Student: The target is a ThiamineS protein from Pseudomonadota: MRKKGNSMQQLTVIVPPSIRPYVGGQSRITVEAQTVREALGAMSAKSAQLKEHLFDTKGEINRFVRIFVNGRPVPLGSRGDEAVENGAEIAVVLALAGG

The starting binder is an antibody Fv: VH: QVQLVQSGAEVKKPGSSVKVSCKASGGSLINYAIGWVRQAPGQGLEWVGSVIVITGTANYARKFQGRVTITADKSSNIAYMELTSLRFEDTAVYYCARQLVFEGFDGSLEPSSEFDVWGQGTTVTVSS VL: QSALTQPPSASGSPGQSVTISCTGTYNDIGFYDYVSWYQQHAGKVPKLMIFEVSRRPSGVPDRFSGSKSGNTASLTVSGLQAEDEADYYCSSEDANTGHVVFGGGTKLTVL

Predicted starting complex, target first:
Amino acid sequence: MRKKGNSMQQLTVIVPPSIRPYVGGQSRITVEAQTVREALGAMSAKSAQLKEHLFDTKGEINRFVRIFVNGRPVPLGSRGDEAVENGAEIAVVLALAGG
Amino acid sequence: QVQLVQSGAEVKKPGSSVKVSCKASGGSLINYAIGWVRQAPGQGLEWVGSVIVITGTANYARKFQGRVTITADKSSNIAYMELTSLRFEDTAVYYCARQLVFEGFDGSLEPSSEFDVWGQGTTVTVSS
Amino acid sequence: QSALTQPPSASGSPGQSVTISCTGTYNDIGFYDYVSWYQQHAGKVPKLMIFEVSRRPSGVPDRFSGSKSGNTASLTVSGLQAEDEADYYCSSEDANTGHVVFGGGTKLTVL
Repeated sequence: MRKKGNSMQQLTVIVPPSIRPYVGGQSRITVEAQTVREALGAMSAKSAQLKEHLFDTKGEINRFVRIFVNGRPVPLGSRGDEAVENGAEIAVVLALAGG
Repeated sequence: QVQLVQSGAEVKKPGSSVKVSCKASGGSLINYAIGWVRQAPGQGLEWVGSVIVITGTANYARKFQGRVTITADKSSNIAYMELTSLRFEDTAVYYCARQLVFEGFDGSLEPSSEFDVWGQGTTVTVSS
Repeated sequence: QSALTQPPSASGSPGQSVTISCTGTYNDIGFYDYVSWYQQHAGKVPKLMIFEVSRRPSGVPDRFSGSKSGNTASLTVSGLQAEDEADYYCSSEDANTGHVVFGGGTKLTVL
């Protein structure tokens, strides 16, 4: 039986100005991912500093990060493991003191 | 750890004004907001307003709009609340308290709604 | 005009659990996860016990827990101790105005 899923799912991550230096100055980053956690991981793969803004020492989404998917809030404390639809926009909101 | 230290008690007459200060020690307020919450004798907590320290942008409860001014001096690490045209029902303990500030994708800043560090309170008594 | 509704009082015996409710609207509790709870002993300043519905600041014991269902948030104090006797306030943010709103407070008595 062939896999029916789309292996090329792309998500757009929208980031605040304070962390744009870690992503080449971009405000919108397209990544291949199935979940919020995967999208944030892909975006931060080459920057340990960005990873520390987005994830805690246990690898969970940082408590100073708030996430909206297509304008709807993701529950705070979520692991970000639930699948999101192809083409979803993930807005990252970051605390100044925490980030 | 960060402490918020407020100015001393005030006794004021109706129609006058009061300005309460809130100084942070042990940390900078620059990346935070300062909210003001009051409590009349025997009553509950009531939000007066907040100021984002880095921008000076303030938001006030509708009840106080036009009578309150909340400011911050980011260089001195002090926030202020001034309440004018004082009435008897303004008699309360006024607390300052610290809030986180979040940055959206458009660069807009929004304070969080929780207050993690509280000042000791300033009693304002309005009596003739 | 949004106000958060709390019962005026609650009570329990040592070792029991007590739950305090905080009811608002979709715009002040239902939409965001910004509910906070404060403990205030008589004559003392408020202390943040719970933020973001269920998170505890450092130093707050895990017998204090928070939850939310629809437009009602709850604070549960388990393993009740004498020092838990205090006033408890919920707060949240109105999604339309960004204004902070408080509940009227609940006096918790430990029997």

Where do they meet?

Tutor: Heavy CDR3 runs along target Val93 to Leu96 and reaches Pro16 to Arg20, while the light chain meets target Arg63, Arg66, Pro73 and Leu76. Numbering is sequential along each chain. All structures and binding effects here are computed, not measured in a laboratory.

Student: Call the best design so far the parent. Which way does binding move with light p.Gly98Lys?

Tutor: Upward, by prediction, so this mutant becomes the parent. Neither residue at this CDR3 position holds a steady contact with the target, which leaves the gain unexplained.

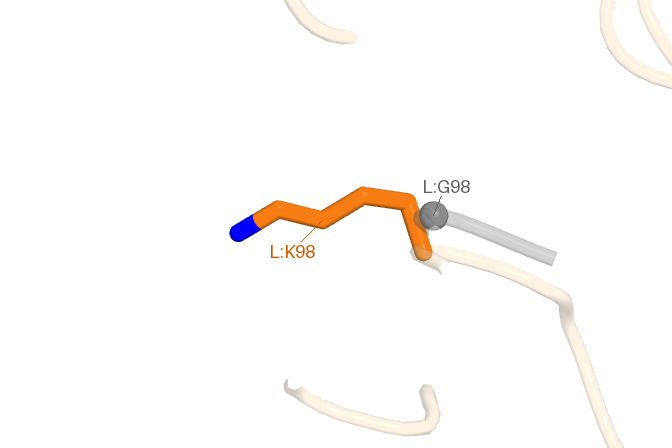
Light p.Gly98Lys, with the old residue gray and the new orange; target residues, blue in other close-ups, are too distant to appear. These views use one predicted model apiece and draw its polar contacts as dashes; the text follows the consensus of the predictions, so the two can differ.

Student: Would heavy p.Tyr32Phe + light p.Tyr32Met disrupt binding?

Tutor: No, predicted binding looks undisturbed, and the parent stays. Heavy Phe32 still rests on target Ala97, and light Met32 on target Phe68 and Pro73. Nonpolar contact may be enough at both spots.

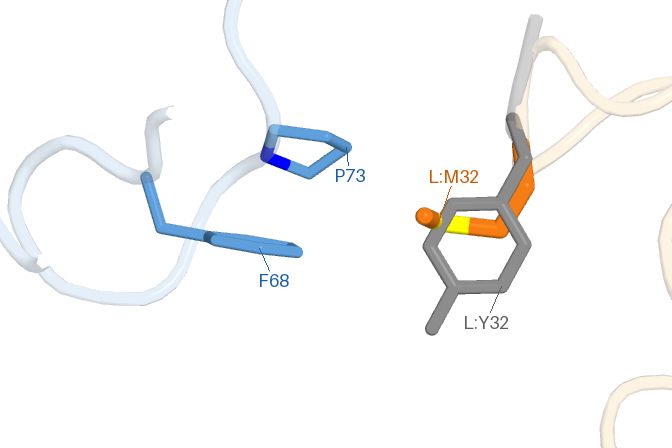
Light p.Tyr32Met beside target Phe68 and Pro73.

Student: With light p.Arg55Asn, would the complex be more or less stable?

Tutor: Less stable in the model. Light Arg55, in CDR2, lies against target Arg63 and hydrogen-bonds to its backbone despite their like charges. Asparagine, perhaps too short, loses touch, and light Tyr34 also leaves target Leu76.

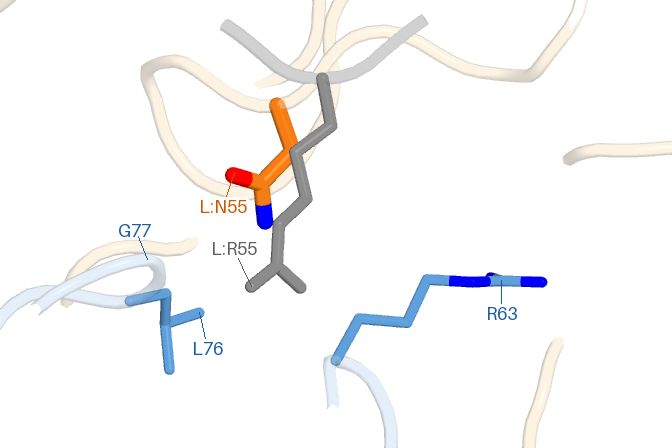
Light p.Arg55Asn with target Arg63, Leu76 and Gly77.

Student: Is heavy p.Glu103Val + p.Gly104Ala + p.Phe105Tyr + p.Gly107Ala better than the parent, worse, or the same?

Tutor: Predicted to be worse. In CDR3, heavy Val103 keeps the backbone hydrogen bond to target Leu94 but trades Pro16, Pro17 and Ser18 for Leu96. Heavy Tyr105 gains target Ala91, Val92 and Val93 but loses the bond to Arg20. The alanines lose the glycines' faint contacts, and no single mutation can be blamed.

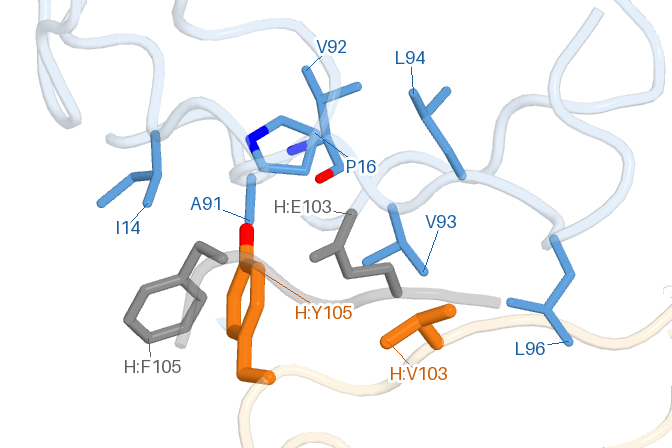
Heavy p.Glu103Val + p.Phe105Tyr near target Ile14, Pro16, Val93 and Leu94.

Student: What is the expected outcome of heavy p.Phe102Trp + p.Phe115Met?

Tutor: Probably improved binding, and both carry forward. Heavy Trp102 keeps phenylalanine's contacts with target Arg66 and Val93 to Ala95 and adds Phe64 and Val65, while heavy Leu100 eases off target Phe64. The larger ring may fill this patch better. Heavy 115 makes no lasting contact either way, but could contribute indirectly.

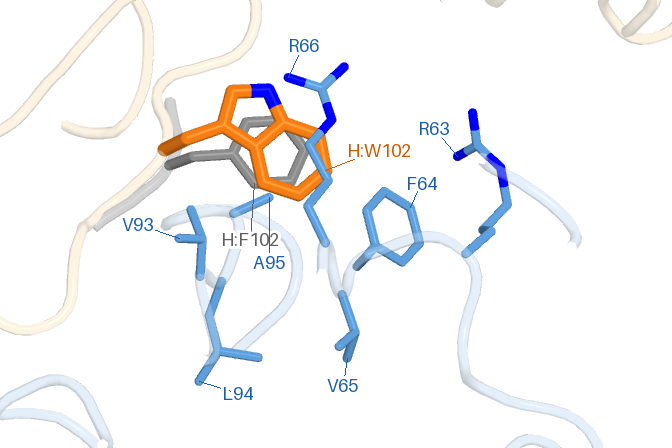
Heavy p.Phe102Trp among target Arg63 to Arg66 and Val93 to Ala95.

Student: Where does binding go with heavy p.Trp102Tyr + p.Glu103Tyr?

Tutor: Sharply downward in the prediction. Heavy Tyr102 bonds to the backbone of target Arg63 but gives up Phe64 and Val65. Heavy Tyr103 settles on target Leu96, losing all of glutamate's contacts, including the Leu94 backbone bond. Heavy Phe105 also leaves target Ile14 and Arg20, suggesting a displaced loop.

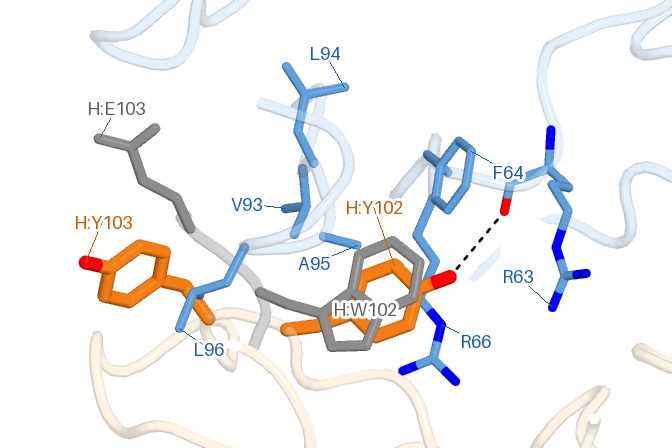
Heavy p.Trp102Tyr + p.Glu103Tyr near target Arg63, Phe64, Leu94 and Leu96.

Student: Would heavy p.Trp102Phe + p.Glu103Lys disrupt binding?

Tutor: No, modelled binding is about level, so the parent stands. Phenylalanine reaches the same residues as tryptophan here. Heavy Lys103 swaps target Pro16, Pro17 and Ser18 for Leu96 but preserves the Leu94 backbone bond. Apparently neither tryptophan nor the negative charge is indispensable.

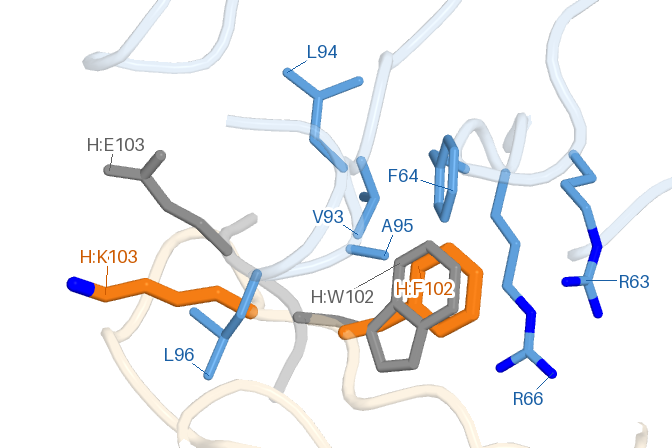
Heavy p.Trp102Phe + p.Glu103Lys near target Phe64, Arg66, Leu94 and Leu96.

Student: Would heavy p.Tyr32Ile + p.Leu100Met make the complex more or less stable?

Tutor: Far less stable, as computed. Heavy Ile32, in CDR1, loses tyrosine's contact with target Ala97, although heavy Met100 sits against target Phe64 and Ala95 where leucine only grazed the surface. Since phenylalanine was tolerated at heavy 32, a ring may matter there, but the methionine could also be responsible.

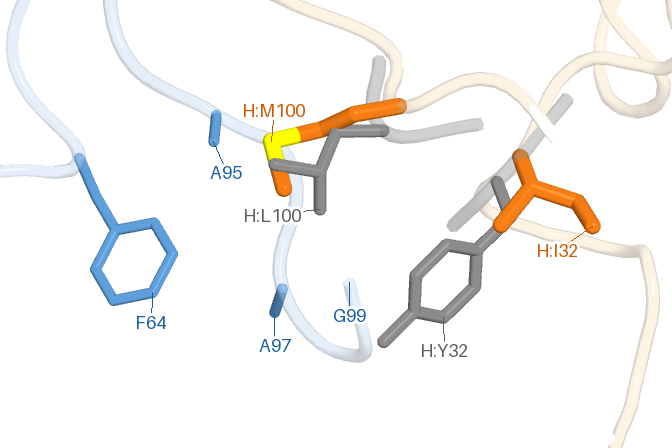
Heavy p.Tyr32Ile + p.Leu100Met with target Phe64, Ala95 and Ala97.

Student: How does light p.Tyr34Met compare with the parent?

Tutor: It is predicted to bind worse. Light Tyr34, in CDR1, hydrogen-bonds to target Arg66 and lies against both it and Leu76. Methionine keeps none of this, plausibly because it lacks the hydroxyl and flat ring that suit arginine.

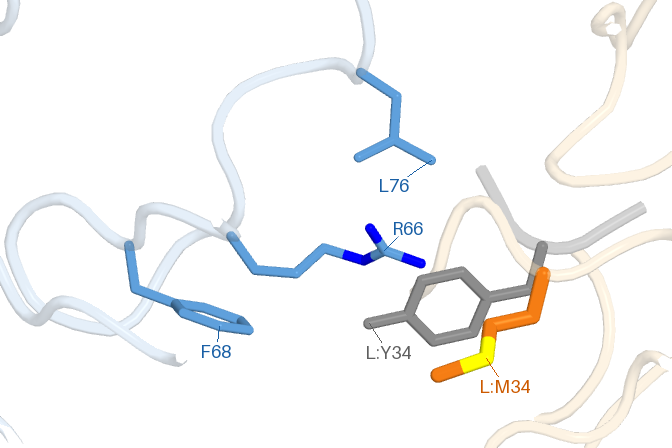
Light p.Tyr34Met with target Arg66, Phe68 and Leu76.

Student: What should I expect from heavy p.Tyr32Leu + p.Leu100Val + p.Gly107Glu + light p.Phe31Gly?

Tutor: Probably greatly diminished binding. In the parent, heavy Tyr32 covers target Ala97 and light Phe31 covers target Pro73, while the other two positions just brush the target. Losing both rings may hurt, but the mutant cannot be placed reliably, so its contacts are unknown.

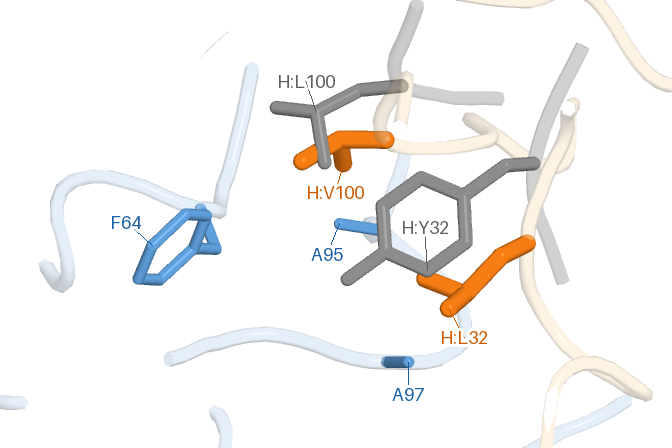
Heavy p.Tyr32Leu + p.Leu100Val with target Phe64, Ala95 and Ala97.

Student: Which direction does light p.Tyr34Asp take binding?

Tutor: Downward, the model suggests. An acid might seem a natural partner for target Arg66, yet aspartate loses tyrosine's contacts, and light Glu52 loses its salt bridge to that arginine. As with methionine, tyrosine's reach and shape seem to be missed.

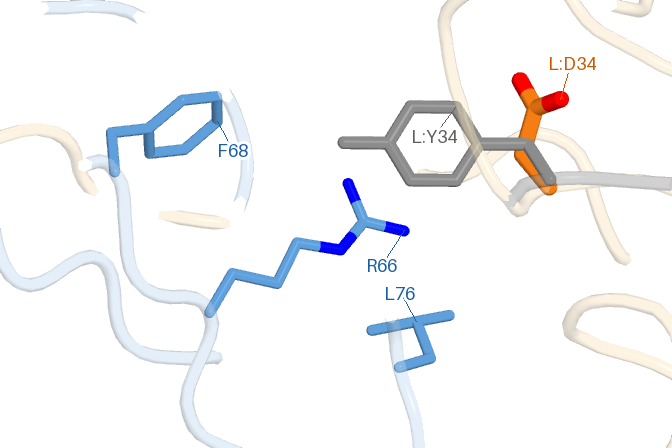
Light p.Tyr34Asp with target Arg66, Phe68 and Leu76.

Student: Does heavy p.Trp102Phe + light p.Arg55Met disrupt binding?

Tutor: Yes, predicted binding weakens. Heavy Phe102 loses target Val65, and light Met55 moves from target Arg63 to Leu76, which light Asp33 releases. The asparagine mutant hints that losing light Arg55 matters, though this pair cannot isolate it.

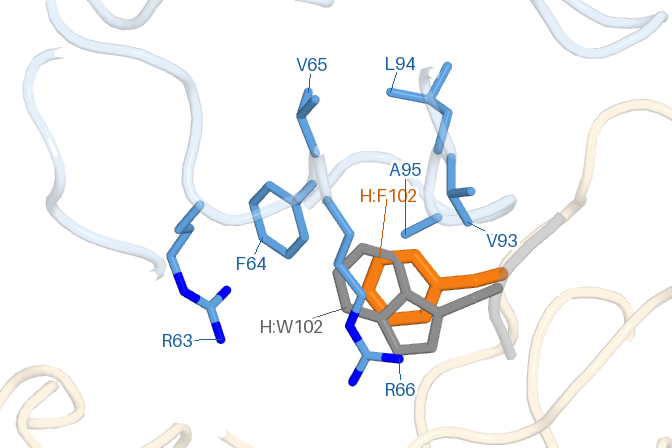
Heavy p.Trp102Phe among target Arg63 to Arg66 and Val93 to Ala95.

Student: If heavy p.Thr55Asn + p.Pro111Ala went in, would the complex be more or less stable?

Tutor: More stable by prediction, making this the parent. These CDR2 and CDR3 positions have no steady hold on the target before or after, so contacts offer no explanation.

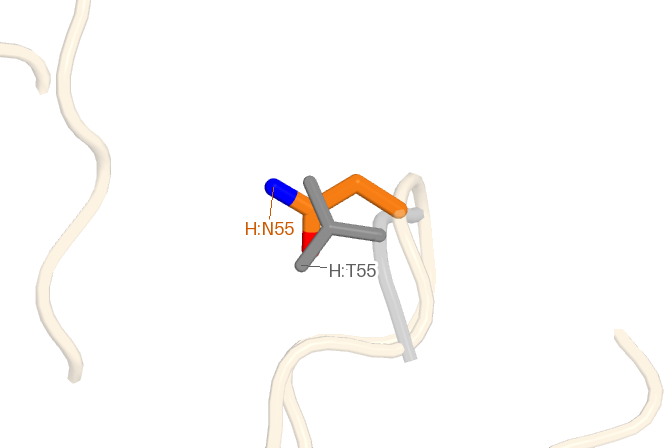
Heavy p.Thr55Asn, with no target residue near enough to draw.

Student: Is heavy p.Glu103Gln + p.Leu109Arg better, worse or the same?

Tutor: Worse, as modelled. Heavy Gln103 keeps the backbone bond to target Leu94 but leaves Pro16, Pro17 and Ser18 for Leu96. Heavy Arg109 only skims target Leu96, a greasy side chain that probably suits leucine better. Either change could be costly.

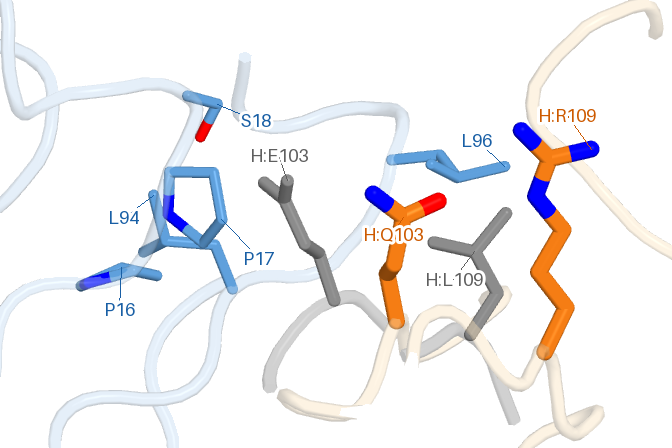
Heavy p.Glu103Gln + p.Leu109Arg near target Pro16 to Ser18, Leu94 and Leu96.

Student: What is expected of heavy p.Gly104Thr + p.Phe105Val + light p.Phe31Tyr + p.Pro57Ser?

Tutor: Improved binding is expected, and all four are kept. Heavy Val105 retains target Ile14 and Arg20 and adds nonpolar Val15 and Ala91. Light Tyr31 stays on target Pro73 and bonds to the Gly71 backbone, presumably through its new hydroxyl. Heavy Thr104 touches as faintly as glycine did, and light 57 remains out of steady contact. The added contacts may explain the gain, but no mutation is tested alone.

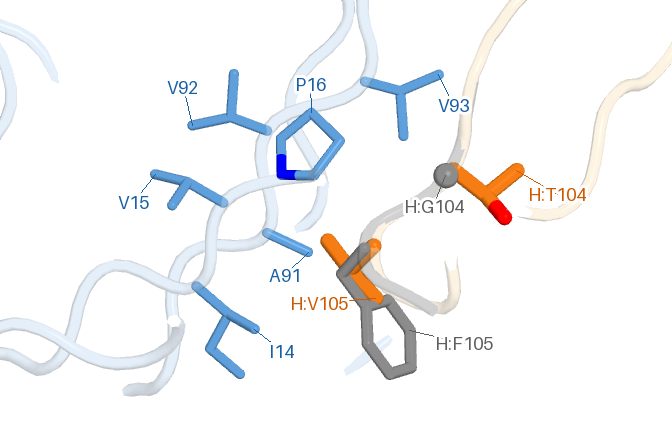
Heavy p.Gly104Thr + p.Phe105Val near target Ile14 to Pro16 and Ala91 to Val93.

Student: Which design is best overall?

Tutor: That last mutant, predicted to bind far better than the start: VH: QVQLVQSGAEVKKPGSSVKVSCKASGGSLINYAIGWVRQAPGQGLEWVGSVIVINGTANYARKFQGRVTITADKSSNIAYMELTSLRFEDTAVYYCARQLVWETVDGSLEASSEMDVWGQGTTVTVSS VL: QSALTQPPSASGSPGQSVTISCTGTYNDIGYYDYVSWYQQHAGKVPKLMIFEVSRRSSGVPDRFSGSKSGNTASLTVSGLQAEDEADYYCSSEDANTKHVVFGGGTKLTVL

It carries heavy p.Thr55Asn + p.Phe102Trp + p.Gly104Thr + p.Phe105Val + p.Pro111Ala + p.Phe115Met and light p.Phe31Tyr + p.Pro57Ser + p.Gly98Lys.

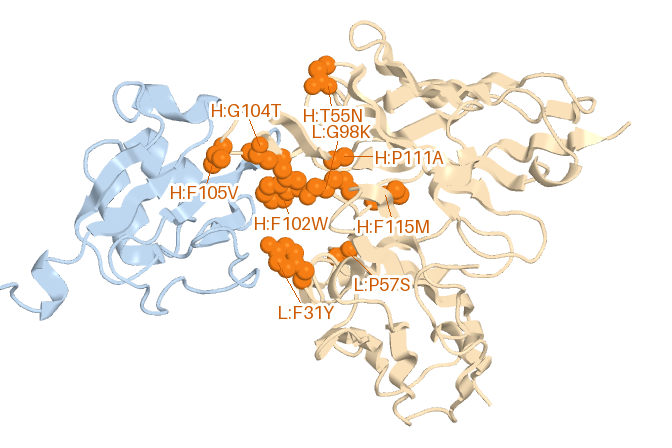
The final complex, with the target pale blue, the binder pale orange and side chains that differ from the start as orange spheres.

Student: So what does this target want from a binder?

Tutor: The predictions favor a heavy CDR3 whose Val101 and Glu103 pair backbone to backbone with target Leu96 and Leu94. Around that pairing, they favor tryptophan or phenylalanine at heavy 102, nonpolar side chains at heavy 105 and 109, and a ring at heavy 32 against target Ala97. Of the residues tried at heavy 103, only glutamate reaches target Ser18, although lysine is tolerated in one combination.

On the light chain, they favor Tyr34 and Glu52 around target Arg66, Arg55 beside target Arg63, and an aromatic at 31 over target Pro73.

Avoid replacing light Tyr34 or Arg55, where single mutations lower predicted binding. With less certainty, since these changes come in combinations, avoid paired tyrosines at heavy 102 and 103, aliphatic residues at heavy 32, and arginine at heavy 109.